The target was a bacterial nucleoid-associated protein, possibly a single domain of it, with the sequence: MSLKDKYDLVKKAKELQKKLRAEVVEVNAGAVNIVINGEQKVQSVNIDKAQIDVNNLEKLEREIKSALEQAVTKSQQIAANIAKGMGLGF

The starting binder was a 93-residue minibinder: RRRADRRIIEIARRFLRLLRLQGPRFRGLARRFERHVRDFERGGGSPDSLLDAAVEVIFAVRRDTGDPNIFLDFAELADELVRAIRRRARDDD

The two are predicted to dock like this:
């Protein structure tokens, strides 16, 4: 691999990083809303008070777990799709 | 020039540390990369050889993890390494 090819790879990786940082995904699981970006950095967490049953916090805990799992999975899917579109397929 | 070499070594050591944190799957790759770092530290290796080794790590991590974010952590360090190598090359003129 030439030195130019190595520099081009690193440059493309930096461009990928910028695209992933800018790409946000939103997930909802019951009362829980999470916004995460393509770098898996959490942007916001919101809980809808109207949907909370204080006598059943186990439900909220399940919704938080589900929202987190979905957020990571969707962030990974979007990151892979963007990388593929840039010729950096995984 | 000695300062530029120290910066290159610093970045390469961070790269090696990150590779070791990925777990035993990359242990052989980490040993190979460490050899390149040690060769450079002793004055026997070139910046190009070290960069080649870093790029090899990036391709292997990309292939094995399927997670672009792990790849990006390595790519950020590689970008720092590229900049340090370019700075050293300019100073050698």

The target site comprised the helical residues L3, K6, Y7, L9, V10, A13, K14, L16, Q17, L20, A79, A80 and A83, and the loop residues M1, G38, E39, Q40, L88, G89 and F90. All structures and binding outcomes were computed, and none was measured. Each variant was compared with the parent sequence, the best design up to that point, and all mutations were in the binder. The starting binder could not be placed on the target with confidence.

## Variant 1

V55I+R62M was predicted to make little difference to binding. Both mutations added hydrophobic character to helix 3, but the binder still lacked a reliable pose, and the starting sequence remained the parent.

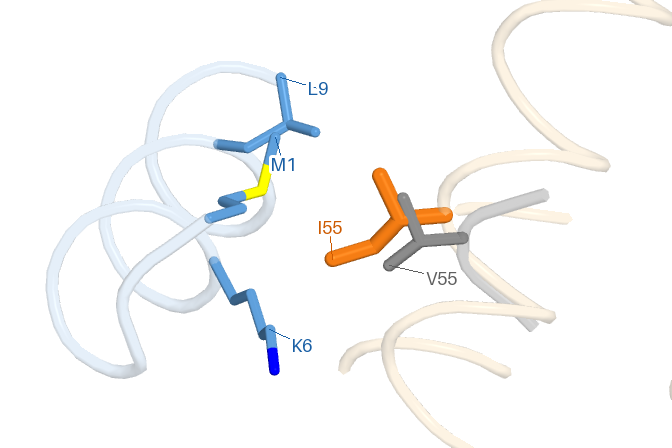
V55I near target M1, K6 and L9, with the old side chain in gray, the new one in orange and target residues in blue. Throughout, dashed lines are the polar contacts of just the one model drawn; the text follows the consensus of the predictions, so the two can differ.

## Variant 2

Against the parent sequence, F59Y+R62K+D67L+R86Q likely tied on predicted binding. These mutations, spread over helix 3, helix 4 and the loop between them, left the placement uncertain and were not kept.

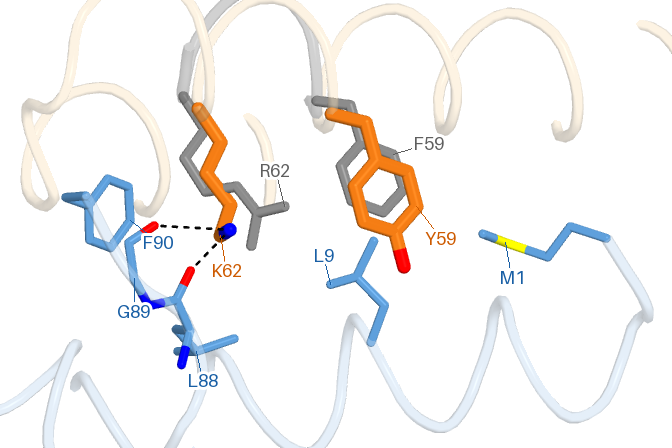
R62K and F59Y with target M1, L9, L88, G89 and F90.

## Variant 3

N69G+E76M gave about the same predicted affinity as the parent. Removing one polar side chain from helix 4 and making another hydrophobic produced no dependable pose, so the parent was unchanged.

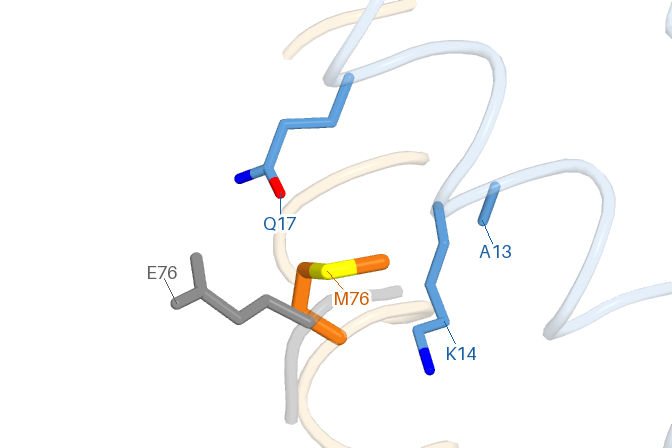
E76M with target A13, K14 and Q17.

## Variant 4

P68I+N69L was predicted to be a large gain for binding. The previously unplaced binder now docked confidently, with I68 against target A79, A80 and F90, and L69 against target E39 and Q40. Both residues lay at the start of helix 4, where the branched aliphatic side chains plausibly supplied a hydrophobic anchor that proline and asparagine had not. Their contributions could not be separated, and the pair was carried forward.

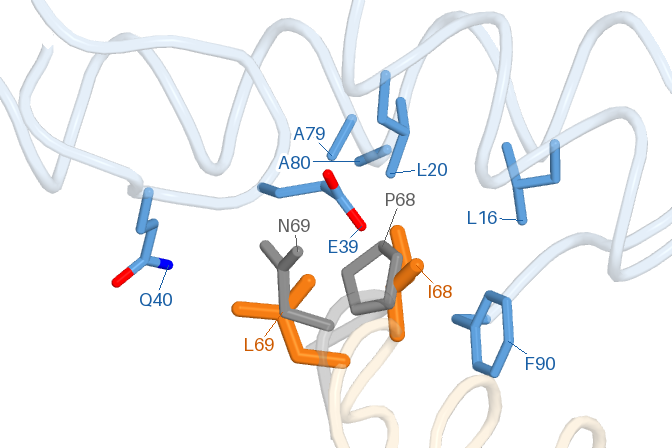
P68I and N69L with target L16, L20, E39, Q40, A79, A80 and F90.

## Variant 5

Relative to the parent, L69F+F71Y+L72K+R86K likely lost heavily on predicted binding. The pose became unreliable. In the parent, binder L69 had met target E39 and Q40, F71 had lain against target A13 and F90, and L72 against target A13, L16 and Q17, while R86 had no stable contact. A charge at 72 and a hydroxyl at 71 may have been costly to bury on this largely nonpolar surface. The variant was discarded.

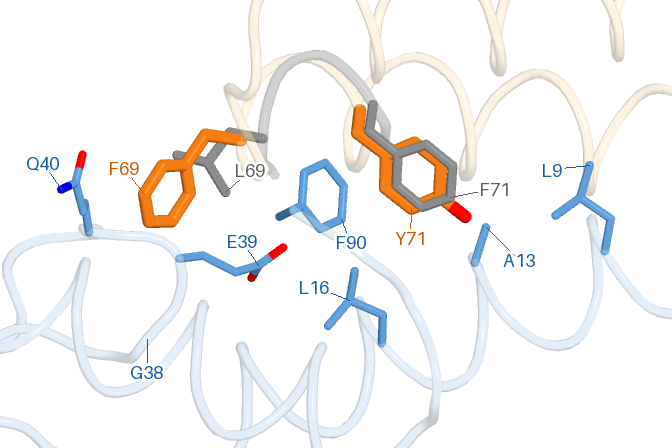
L69F and F71Y with target L9, A13, L16, G38, E39, Q40 and F90.

## Variant 6

V55L left predicted affinity essentially level. Valine and leucine at this helix 3 position both rested against target K6, so the extra carbon apparently offered no advantage. Valine was retained.

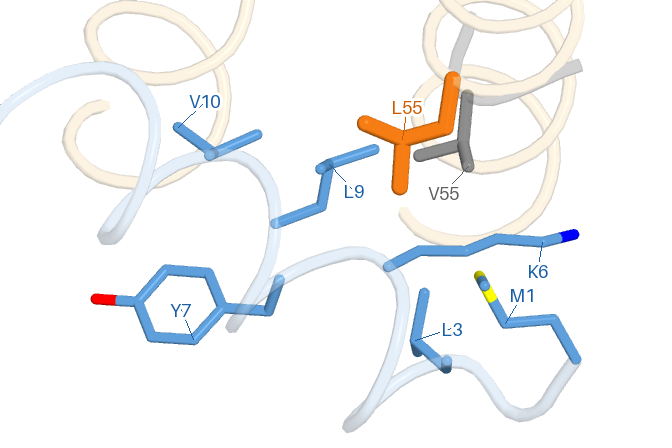
V55L with target M1, L3, K6, Y7, L9 and V10.

## Variant 7

G66W+I68L+L72V+A78I was modelled as a large loss for binding. The binder could no longer be placed reliably. Its G66 and A78 had only grazed target F90 and V10, respectively, and there may have been no room for larger residues. The variant also reshaped I68, which had contacted target A79, A80 and F90, and shortened L72, which had contacted target A13, L16 and Q17. None of the mutations was kept.

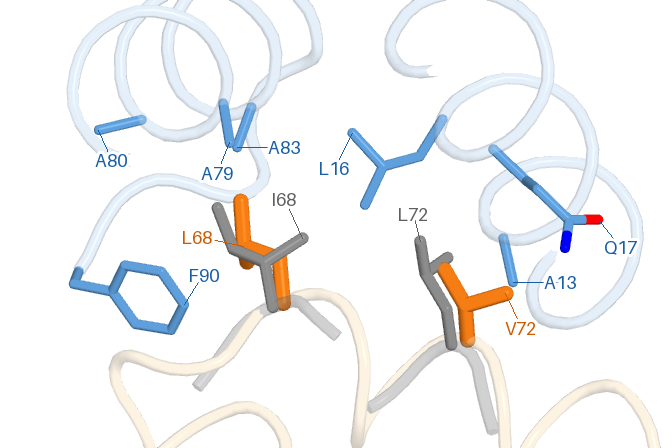
I68L and L72V with target A13, L16, Q17, A79, A80, A83 and F90.

## Variant 8

Compared with the parent, I58L likely won on predicted binding. Isoleucine in helix 3 had scarcely reached target L9, whereas leucine packed against it. Moving the branch point outward may have improved the fit, and leucine also generally favors helices more than isoleucine does. This isolated mutation joined the parent sequence.

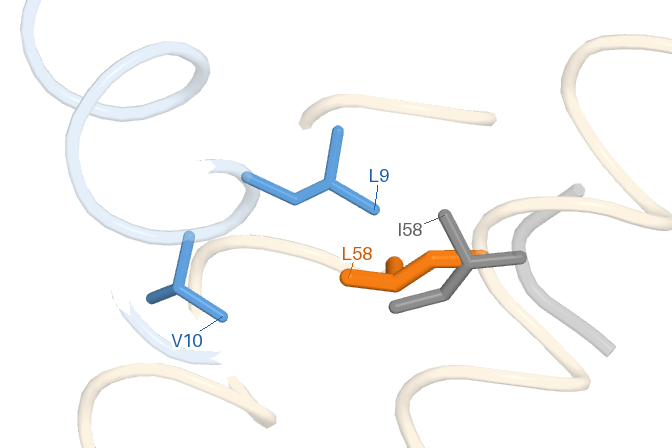
I58L with target L9 and V10.

## Variant 9

L51E+D67P+I68E+V82H gave a steep drop in predicted affinity. Binder L51 had packed against target Y7, and I68 against target A79 and F90, but neither glutamate held a stable contact, suggesting that these nonpolar patches did not suit a carboxylate. Binder H82 still met target Y7, P67 pressed more closely on target F90, and L69 left target Q40 for L20, A79 and F90. The rearrangement did not compensate, and the parent stood.

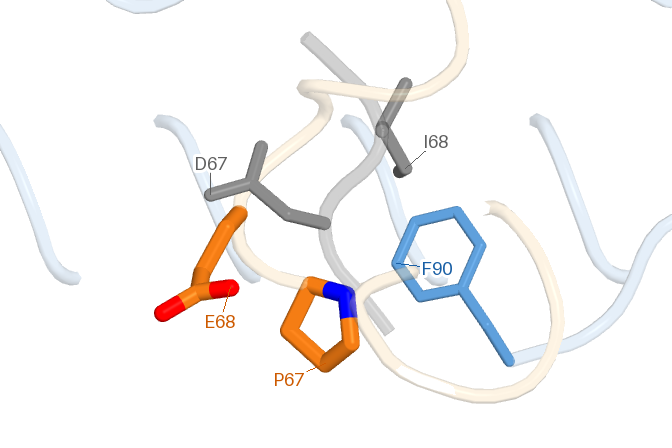
I68E and D67P with target F90, the old binder superposed on the new pose.

## Variant 10

L29D+R62Q was predicted to be neutral for binding. Position 29, in helix 2, made no lasting contact with either side chain. Binder R62 had lain against target L88 and F90, and Q62 kept only F90, so the L88 contact appeared dispensable. The pair was not adopted.

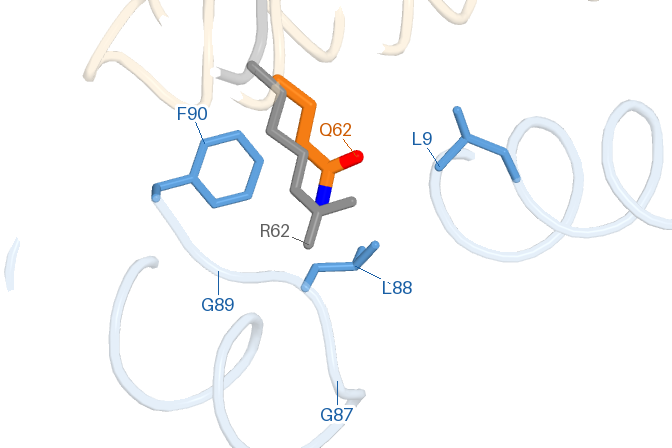
R62Q with target L9, G87, L88, G89 and F90.

## Variant 11

Against the parent, E56D likely drew level on predicted binding. The helix 3 glutamate had no persistent partner, and aspartate merely brushed target K6. Contacts of binder V55 with target M1 and binder L58 with target L9 lapsed without evident cost, a caution against reading much into any one contact. E56 was retained.

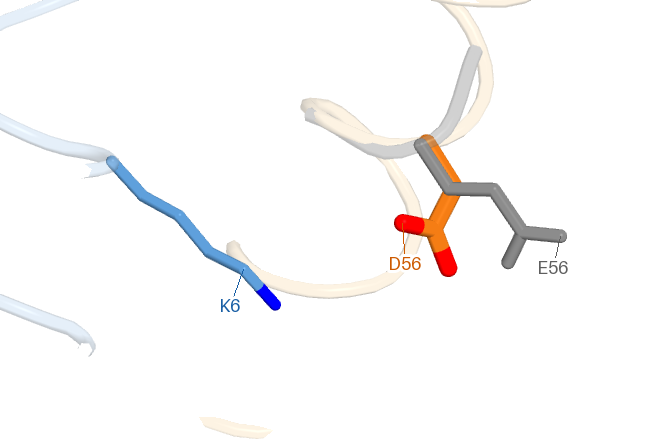
E56D with target K6.

## Variant 12

V55T+L58F+L69F+L72T lowered predicted affinity sharply. Binder T55 lost target M1, and T72 lost target A13. Both phenylalanines gained partners: F58 reached target V10 and A13 as well as L9, and F69 added target L20, Q76 and A79 to E39 and Q40. The wider contacts did not explain the loss, although the rings may have crowded the interface while the threonines weakened its hydrophobic packing. The variant was rejected.

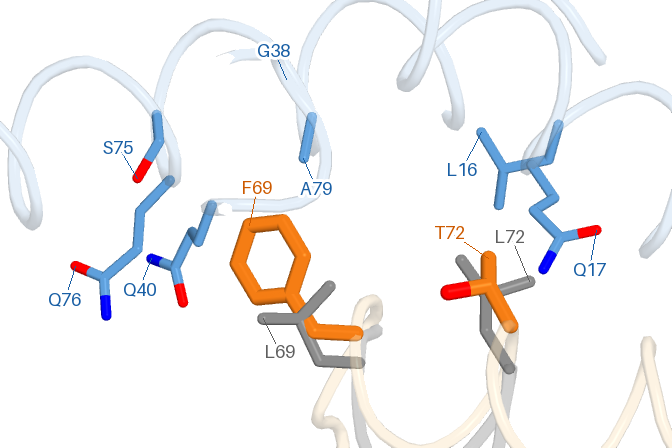
L69F and L72T with target L16, Q17, G38, Q40, S75, Q76 and A79.

## Variant 13

V55Y+R62Y+I68M+R86V was expected to be a major loss for binding. Binder Y55 added packing on target L9 and a hydrogen bond to the target K6 backbone, and V86 settled against target Y7. However, M68 exchanged target A79 and F90 for L16 and A83, and Y62 lost target L88. Binder L51, D52 and L58 also stopped packing against target Y7, K6 and L9, respectively, as if the bulky Y55 had displaced helix 3. The parent was kept.

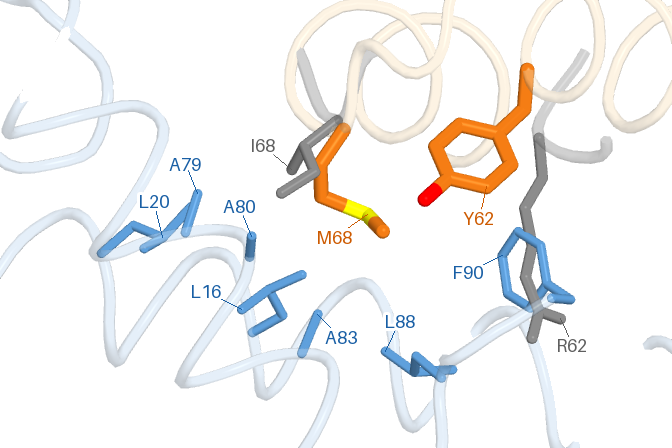
I68M and R62Y with target L16, L20, A79, A80, A83, L88 and F90.

## Variant 14

Relative to the parent, G66A+L72Y+A75K+R86E likely lost by a wide margin on predicted binding. No reliable pose remained. Binder A75 had sat just off target V10 and A13, beside the contact of L72 with target A13, L16 and Q17, so lysine and tyrosine plausibly brought too much bulk and polarity to a close-fitting surface. Binder G66 and R86 had only skimmed target F90 and Y7. Nothing was carried forward.

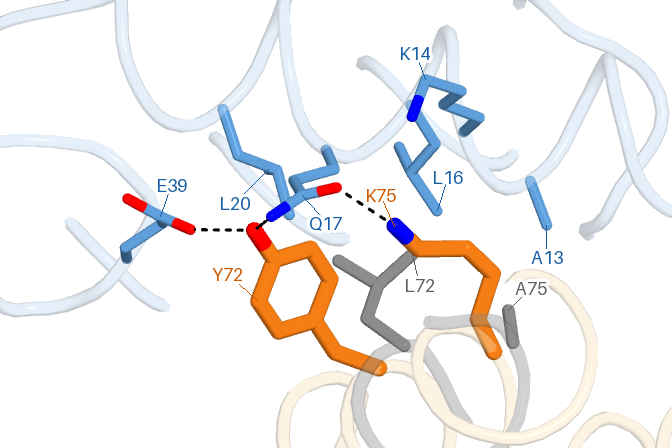
L72Y and A75K with target A13, K14, L16, Q17, L20 and E39.

## Variant 15

D52S+F59R+R62Q+R83H raised predicted affinity. In helix 3, S52 replaced a salt bridge to target K6 with a hydrogen bond, and R59 preserved the phenylalanine's packing on target M1 and L9, presumably through its aliphatic stem. Binder Q62 gave up target L88, kept F90 and hydrogen-bonded to the G89 backbone. In helix 4, R83 had placed a positive charge near target K14, and H83 probably relieved that repulsion.

Elsewhere, binder D48 and A78 gained packing on target L3 and V10, while binder V55, L58 and L72 lost target M1, L9 and A13, respectively. R62Q had brought no gain in variant 10, and no single mutation could be credited. All four entered the parent sequence.

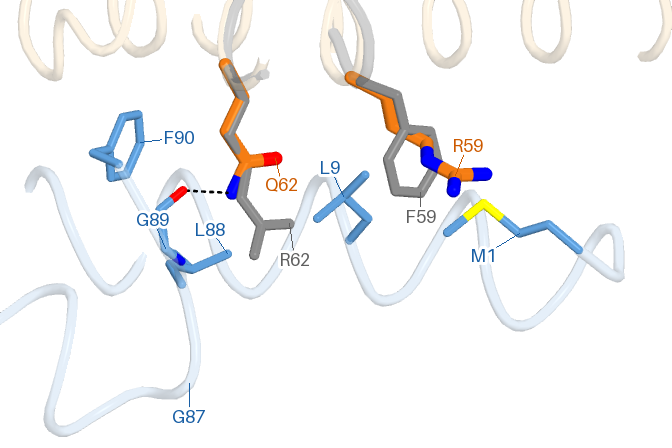
R62Q and F59R with target M1, L9, G87, L88, G89 and F90.

## Variant 16

V55L+D67N was predicted to be a loss for binding. The local contacts were unchanged, with binder residue 55 against target K6 and residue 67 glancing off target F90. Elsewhere, the hydrogen bond from binder Q62 to target G89 disappeared, as did packing on target L3 by D48 and on V10 by A78, although binder L58, L72 and D79 gained contacts. V55L had been neutral alone, which cast suspicion on D67N, but that test had used an earlier parent. Neither was kept.

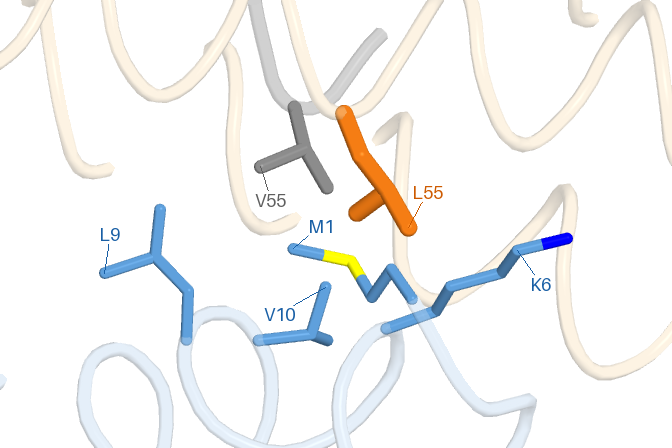
V55L with target M1, K6, L9 and V10.

## Variant 17

Against the parent, D48E+L72M+E76P+R86Q likely lost on predicted binding. Binder E48 still met target L3, and M72 extended the leucine's contacts from target L16 and Q17 to A13 and L20. Binder P76 touched target Q17 but forfeited the glutamate's salt bridge to target K14, and proline may also have distorted helix 4. Binder Q86 largely withdrew from target Y7. The parent was retained.

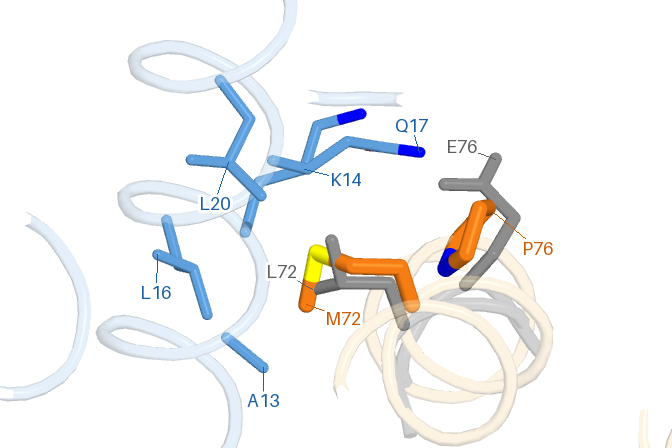
L72M and E76P with target A13, K14, L16, Q17 and L20.

## Resulting design

Variant 15 was the best overall, with a confident interface and far better predicted binding than the start. It carried D52S+I58L+F59R+R62Q+P68I+N69L+R83H: RRRADRRIIEIARRFLRLLRLQGPRFRGLARRFERHVRDFERGGGSPDSLLSAAVEVLRAVQRDTGDILIFLDFAELADELVHAIRRRARDDD

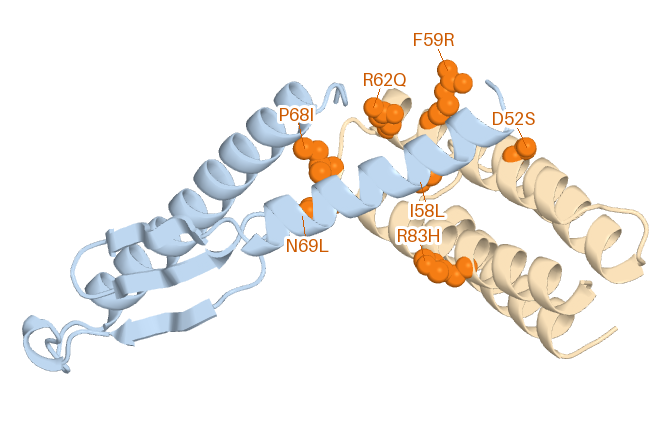
The final complex, with the target in pale blue, the binder in pale orange and side chains differing from the start as orange spheres.

## What the predictions favored

The predictions favored a hydrophobic face on binder helix 4, with I68 against target A79 and F90, L69 against target E39 and Q40, F71 against target A13 and F90, and L72 against target L16 and Q17. Further along, binder A78 and V82 covered target V10, while V82, R86 and helix 3 residue L51 met target Y7. Medium-sized aliphatic residues suited binder positions 55 and 58, with leucine preferred to isoleucine at 58 even though its contact with target L9 did not persist.

Polar residues completed the modelled interface: a small hydrogen-bonding S52 at target K6, an amide at Q62 for the target G89 backbone, and acidic E76 and D79 beside target K14, with no arginine at binder position 83. The long R59 side chain covered target M1 and L9.

The predictions disfavored variants that put charges at binder positions 51, 68, 72 or 75, new aromatic bulk at 55, 58, 66, 69 or 72, or proline within helix 4. Every variant that replaced I68, L69 or L72 fared worse, although each also carried other mutations. Additional contacts alone did not reliably improve predicted binding.